# Editing a minibinder against a periplasmic heavy metal sensor

The target was a periplasmic heavy metal sensor from Pseudomonadota, possibly a single domain of it: MMNRAITQCQITIKHTITFFTLMMLFTVSVNAAQIPDPALSQKKAIDQMHNKLHNEQASAKEKETQVLKELNEITINENIKLEDINAKIDELMAAKTEIMRLRYAHLVEMRKILSDDQKIDYDKALLQRSTVK

The starting design was a minibinder of 67 residues: EEEEEEEEIIALYFMMDALMVGPDETDEDDEAIEMMYDFAAAGNLKKAKKTLKKLQKRMRRRRKRLL

In silico complex, binder last:
Amino acid sequence: MMNRAITQCQITIKHTITFFTLMMLFTVSVNAAQIPDPALSQKKAIDQMHNKLHNEQASAKEKETQVLKELNEITINENIKLEDINAKIDELMAAKTEIMRLRYAHLVEMRKILSDDQKIDYDKALLQRSTVK
Amino acid sequence: EEEEEEEEIIALYFMMDALMVGPDETDEDDEAIEMMYDFAAAGNLKKAKKTLKKLQKRMRRRRKRLL
């Protein structure tokens, strides 16, 4: 019973995937071989990295919002147990941790494609944010 | 002229990255950063800079309250 519904979904997905596969082949360019201008390749790579971060963190930000909403809703329940509150807090912190991991992974990846001079400016901007000096 | 704009766009990406990893980031800050990114990706340098200026002003006011 379930297998037939899954098979019909897979057939529909295959037709849609054919169109998106062609588009993904253009977006999954691994080397500069398809981008002859190295300067354009760096800007394009930076654009793609920011788009990737935006898309990846959207799910975790949505999770953070939903878990916070749930935490507040259960907190006002007369029968709530503190251990359930603490478990929901752990879920909330896990979502926040995922967002931070995605953002800092992006910073690390950005530095890999920057020139040494660009890294100086990049690092300066980051350190000014934390007011280290 | 186009080379200078590209340099400025890249500098805005650096500022966006630095702003999004703050200890006191808010949902409003995230929305402003997303707007800056959208404007920069679309090549709208003027609106991206305007959004950055407004965000930096808001963040400076917030830091003063913490003193």

The site was mostly helical. Hydrophobic and aromatic target residues, including I46, L53, L107, M110 and Y122, lay alongside H50, H106 and charged residues such as K43, D47, R103 and R129. The binder met this surface mainly with the first of its three helices, helped by the second.

All structures and binding effects here were predicted by computation, and none was measured in an experiment. Each candidate was made from the running best and compared with it.

## 1. Candidate D17L

Binder D17, in helix 1, hydrogen-bonded to target H50, H106 and Y122 and packed against L107 and Y122. Honestly, the D17L mutant looked like a large step backward in the prediction. It had no reliable placement on the target and was dropped. Leucine's side chain cannot form hydrogen bonds, so it probably left those polar target groups without a partner.

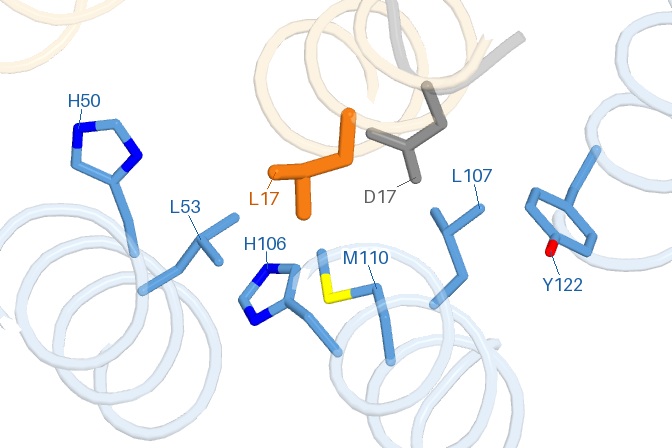
D17L near target H50, H106 and Y122, with the old side chain gray, the new one orange and target residues blue. The close-ups each come from a single predicted structure, whose polar contacts are dashed; the discussion ignores those that don't recur across predictions.

## 2. Candidate V21L

Further along helix 1, binder V21 rested against target Y104 and L107. V21L was a predicted loss for binding, so the starting design remained the running best. Leucine kept both contacts and also reached target R103 and R129, while the backbone of binder A40 gained a hydrogen bond to target K43. These additions did not explain the loss, though the longer side chain may have fitted less comfortably.

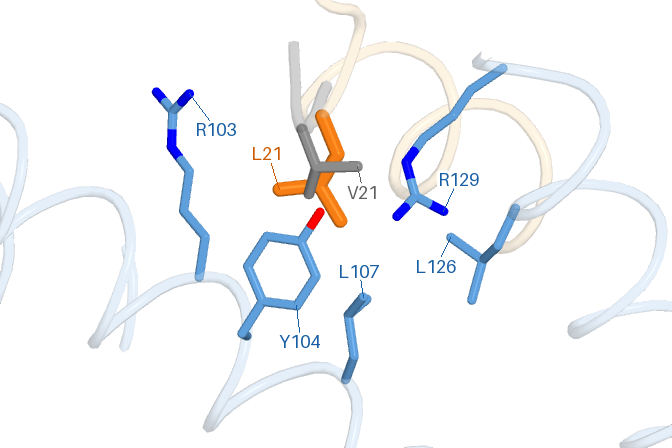
V21L among target R103, Y104, L107 and R129.

## 3. Candidate A40G+T51V

Neither binder A40, in helix 2, nor T51, in helix 3, touched the target consistently. Bearing A40G+T51V, the binder was predicted to bind far more strongly, and it became the running best.

The G40 backbone hydrogen-bonded to target K43, while V51 stayed off the interface. Binder E6 gained packing against target A39 and a hydrogen bond to the L40 backbone, though it also approached the like-charged D37. Glycine may have let helix 2 settle closer, or valine may have steadied the fold. Neither edit was tried alone.

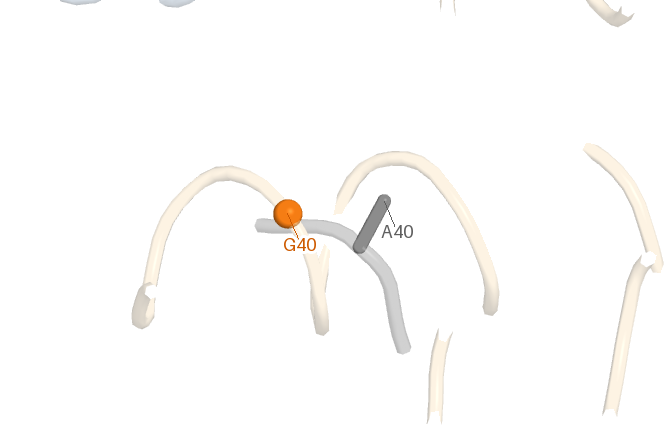
A40G, with no target residue near enough to be drawn.

## 4. Candidate R63A

Binder R63, in helix 3, held its positive charge near target R129. The predicted binding verdict on R63A was steady, and the edit was not kept. Alanine removed the pairing of like charges and made no lasting target contact. Any repulsion was probably weak, as it can be between flexible side chains surrounded by water.

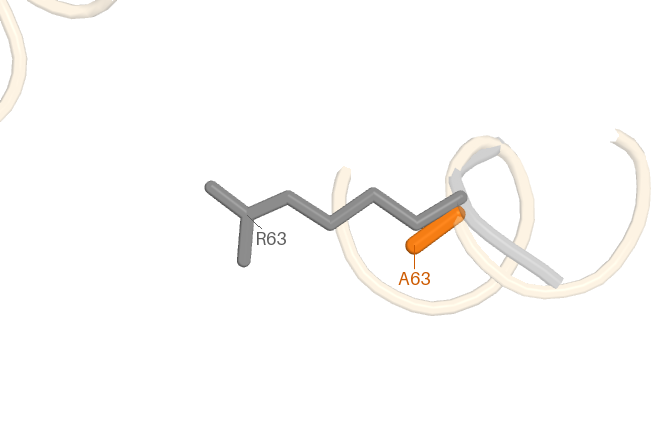
R63A, with the old binder laid onto the new pose and no target residue close enough to show.

## 5. Candidate A18Q+E25T

Binder A18, in helix 1, packed against target A125, and E25, in the following loop, formed a salt bridge with target R103. Honestly, the modelled A18Q+E25T mutant looked like a wash, and neither edit carried forward.

Q18 touched target A125 and R129, whereas T25 only grazed R129. Binder F14 lost its contact with target D121, as did binder L19 with R129. Either the salt bridge mattered little or glutamine made up for it.

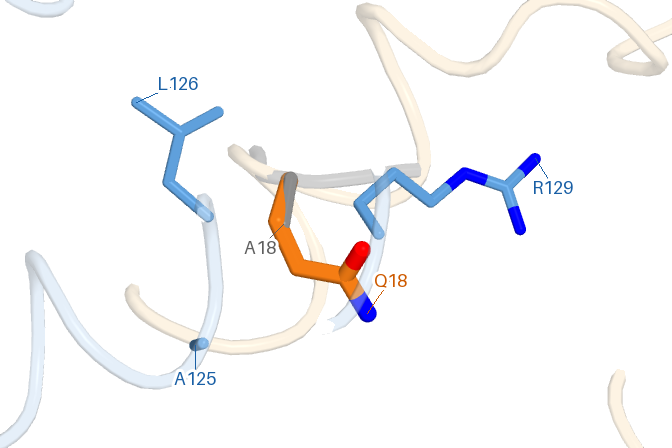
A18Q beside target A125, L126 and R129.

## 6. Candidate Y13E+L19D

In helix 1, binder Y13 lay against target I46 and H50 and hydrogen-bonded to D47, while binder L19 leaned on target R129. Y13E+L19D was a large computed loss for binding and was discarded. No dependable bound arrangement emerged. Replacing an aromatic ring with a negative charge near target D47 was a plausible cause, but L19D could also have contributed.

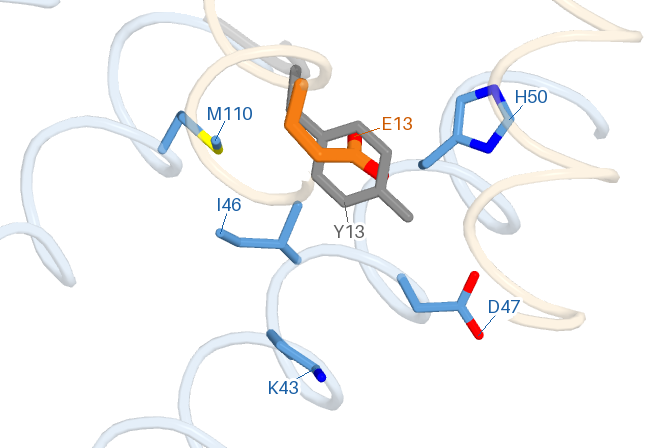
Y13E with target I46, D47 and H50.

## 7. Candidate F14L+E25D

Binder F14, in helix 1, nestled among target M110, L114, Q118, D121 and Y122, and the binder's loop residue E25 paired with target R103. With F14L+E25D, the binder was expected to bind with about the same strength, so the running best stood.

The smaller L14 retained only target L114, Q118 and Y122. D25 bridged to both R103 and R129, and the backbone of binder V21 hydrogen-bonded to R129. These polar gains may have offset the thinner packing.

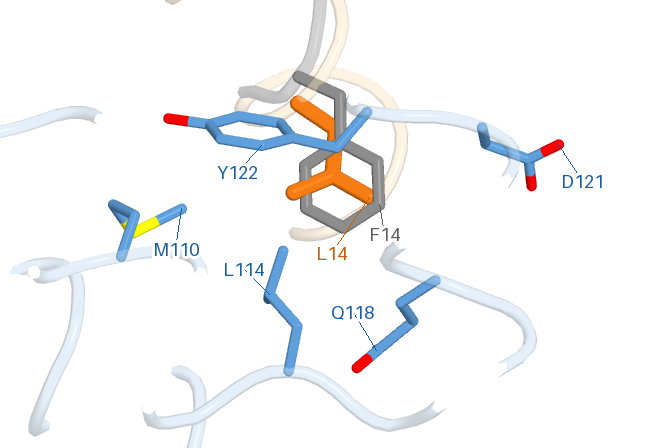
F14L among target M110, L114, Q118, D121 and Y122.

## 8. Candidate M15E

Binder M15 sat in helix 1 without a regular partner on the target. The computed binding verdict on M15E was improved, and the edit joined the running best.

E15 also stayed clear of the target, but binder A41 now touched target D47, and binder L67 touched target K133. No direct contact explained the gain. Glutamate might have suited an exposed position better, or complemented the site's positive charges from a distance.

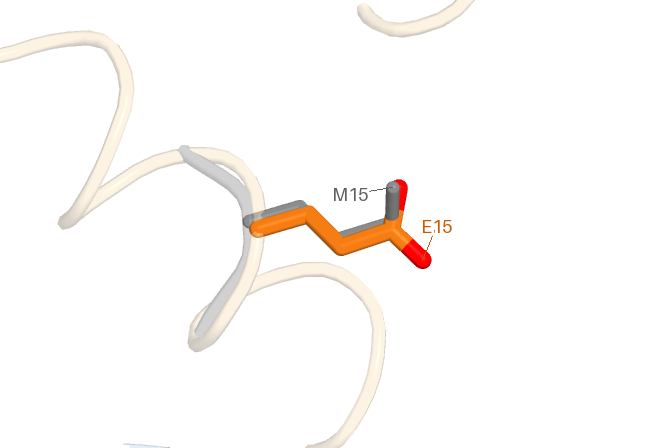
M15E, with no target residue within drawing range.

## 9. Candidate Y13H+Y37F

Binder Y13 packed against target I46 and H50 and bonded to D47, while binder Y37 met H50 from helix 2. Honestly, Y13H+Y37F looked like a long step backward for predicted binding, and it was set aside.

H13 kept tyrosine's partners and added a hydrogen bond to target H50, which F37 still touched. Farther away, binder E6 lost its hold on target A39 and L40. The local contacts offered no clear explanation, although histidine's smaller, more polar ring may have been a poor stand-in.

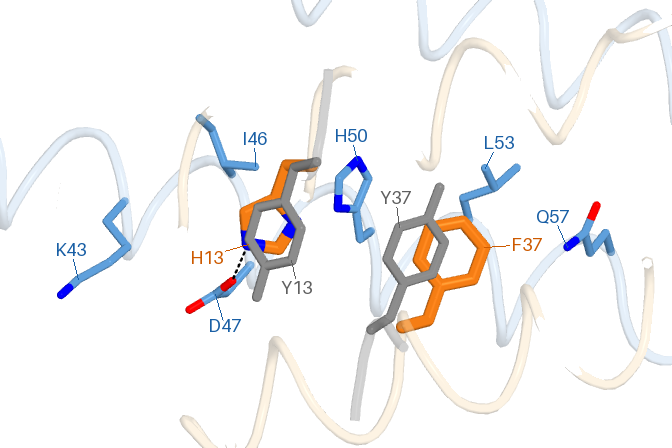
Y13H+Y37F near target I46, D47, H50 and L53.

## 10. Candidate I10V+Y13L

Binder I10 touched target Q42, K43 and I46, a helical turn from binder Y13 and its partners I46, D47 and H50. I10V+Y13L was a heavy predicted loss for binding and went no further. The candidate could not be placed with confidence. Valine shortens one side chain and leucine removes the other's ring and hydroxyl, suggesting that hydrophobic character alone was insufficient here.

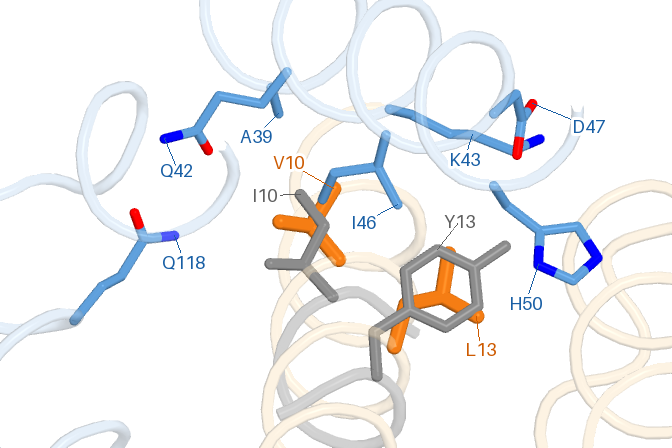
I10V+Y13L alongside target Q42, K43, I46, D47 and H50.

## 11. Candidate M20W

Binder M20, in helix 1, packed against target L53 and R103, and its backbone hydrogen-bonded to R103. Bearing M20W, the binder was modelled as binding far less strongly, so methionine stayed.

Tryptophan preserved those contacts, but binder E6 parted from target A39 and L40. Perhaps the rigid, bulky ring shifted the helix where flexible methionine had adapted to the surface.

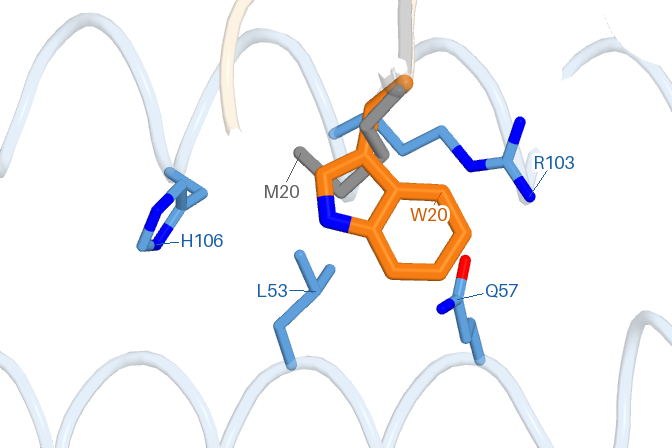
M20W next to target L53, Q57, R103 and H106.

## 12. Candidate A18I

In the running best, binder A18 touched target A125 and made a backbone hydrogen bond to R129. The predicted binding verdict on A18I was worsened, and alanine was retained.

Isoleucine reached target A125, L126 and R129, but the backbone bond disappeared. Its branching close to the backbone may have been awkward in this helix, which would fit the earlier tolerance of the more flexible glutamine alongside E25T.

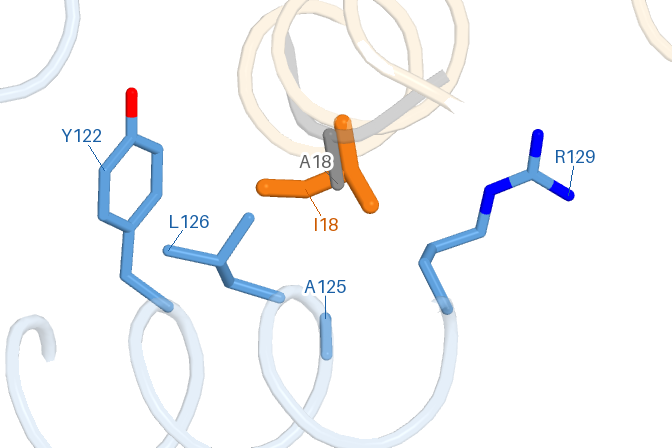
A18I with target Y122, A125, L126 and R129.

## 13. Candidate A41Y

Binder A41, in helix 2, sat against target D47 and hydrogen-bonded through its backbone to K43. Honestly, the A41Y mutant looked like a major step backward in the computation, and it was rejected.

Tyrosine still touched D47 but lost the K43 bond, and binder E6 again left target A39 and L40. A large ring probably hindered the close approach that alanine allowed.

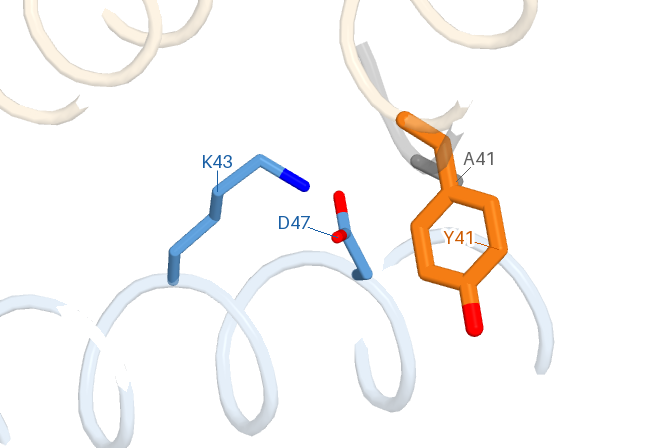
A41Y beside target K43 and D47.

## 14. Candidate E6M+I10H

Early in helix 1, binder E6 lay near target D37, touched A39, L40 and K43, and bonded to the L40 backbone. Binder I10 packed against target Q42, K43 and I46. E6M+I10H was a large loss for predicted binding and was not adopted.

M6 only brushed target A39 and L40, while H10 traded packing for hydrogen bonds to target Q42 and Q118. Binder L19 and A41 also lost packing contacts. The new bonds apparently could not replace what was lost, though either edit could have been responsible.

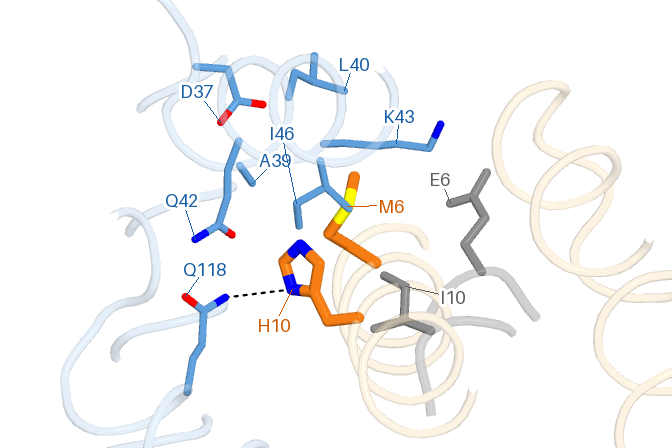
E6M+I10H among target A39, L40, Q42, K43, I46 and Q118.

## 15. Candidate E7R+E25V

Binder E7, in helix 1, just skimmed target A39, and binder E25 made its salt bridge from the loop to target R103. Carrying E7R+E25V, the binder was predicted to bind more strongly and became the running best.

R7 had no persistent partner, and V25 only lightly touched target R103 and R129. Binder M20 gained packing against target H106, and binder E34 a hydrogen bond to target Q57, while binder E6 left target D37 and A39. The benefit may have come from a small repositioning, with neither edit separately shown to cause it.

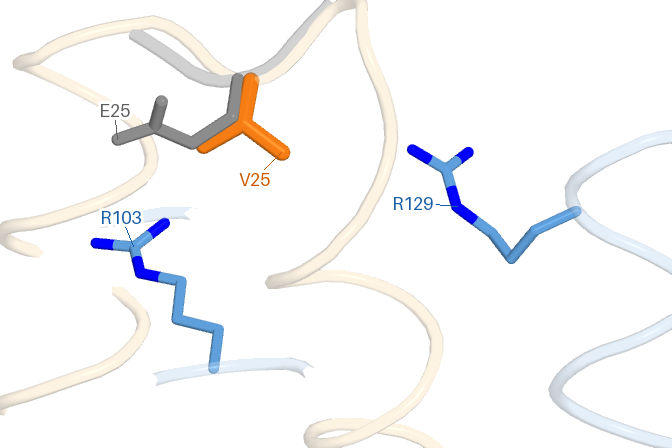
E25V near target R103 and R129.

## 16. Candidate F14E+D17N

Binder F14 occupied the patch around target M110, L114 and Y122, beside the hydrogen bonds from binder D17 to target H50, H106 and Y122. The modelled binding verdict on F14E+D17N was greatly worsened, leaving the running best unchanged.

The binder adopted a different pose, in which neither new residue held a stable target contact. Putting a charge on a largely hydrophobic patch while neutralizing the aspartate probably undermined the original arrangement.

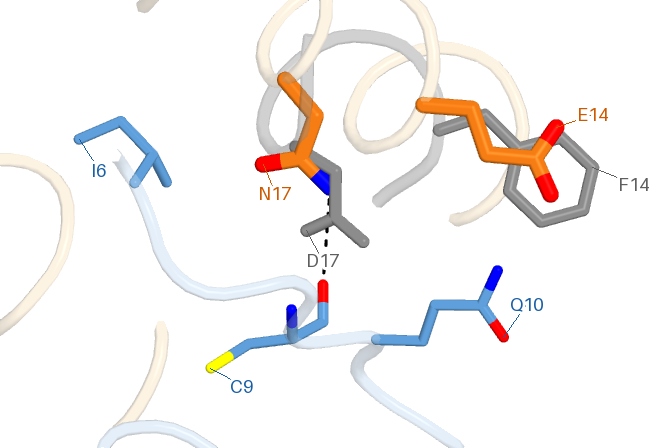
F14E+D17N with target I6, C9 and Q10, and the old binder laid onto the new pose.

## What this target wants from a binder

The overall best was candidate 15, carrying E7R+M15E+E25V+A40G+T51V. It was predicted to bind far better than the start, with a confidently modelled interface.

Its sequence was: EEEEEEREIIALYFEMDALMVGPDVTDEDDEAIEMMYDFGAAGNLKKAKKVLKKLQKRMRRRRKRLL

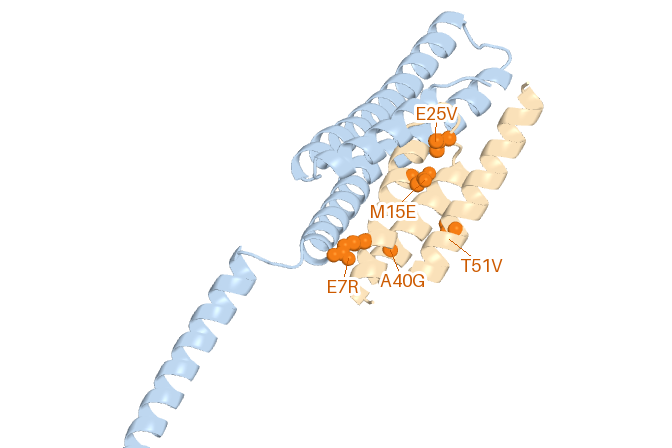
The whole final complex, with the target pale blue, the binder pale orange and side chains that differ from the start as orange spheres.

The predictions favored preserving the contact face of binder helix 1: aspartate at 17 for target H50, H106 and Y122, flexible methionine at 20, and compact alanine and valine at 18 and 21. Paired edits also pointed to isoleucine at 10 and tyrosine at 13 against target I46, and to a hydrophobic residue at 14, where leucine was tolerated alongside E25D. On helix 2, they favored small residues at 40 and 41 near target K43 and D47. Binder D30 and E34 supplied further polar contacts but were never varied.

The predicted gains came from edits at the edge of the interface or away from it, and the salt bridge at binder position 25 appeared dispensable. The predictions favored exploring such peripheral positions while avoiding large rings at 20 and 41, bulkier branched residues at 18 and 21, leucine at 17 and, on the evidence of paired edits, negative charge at 13 and 14.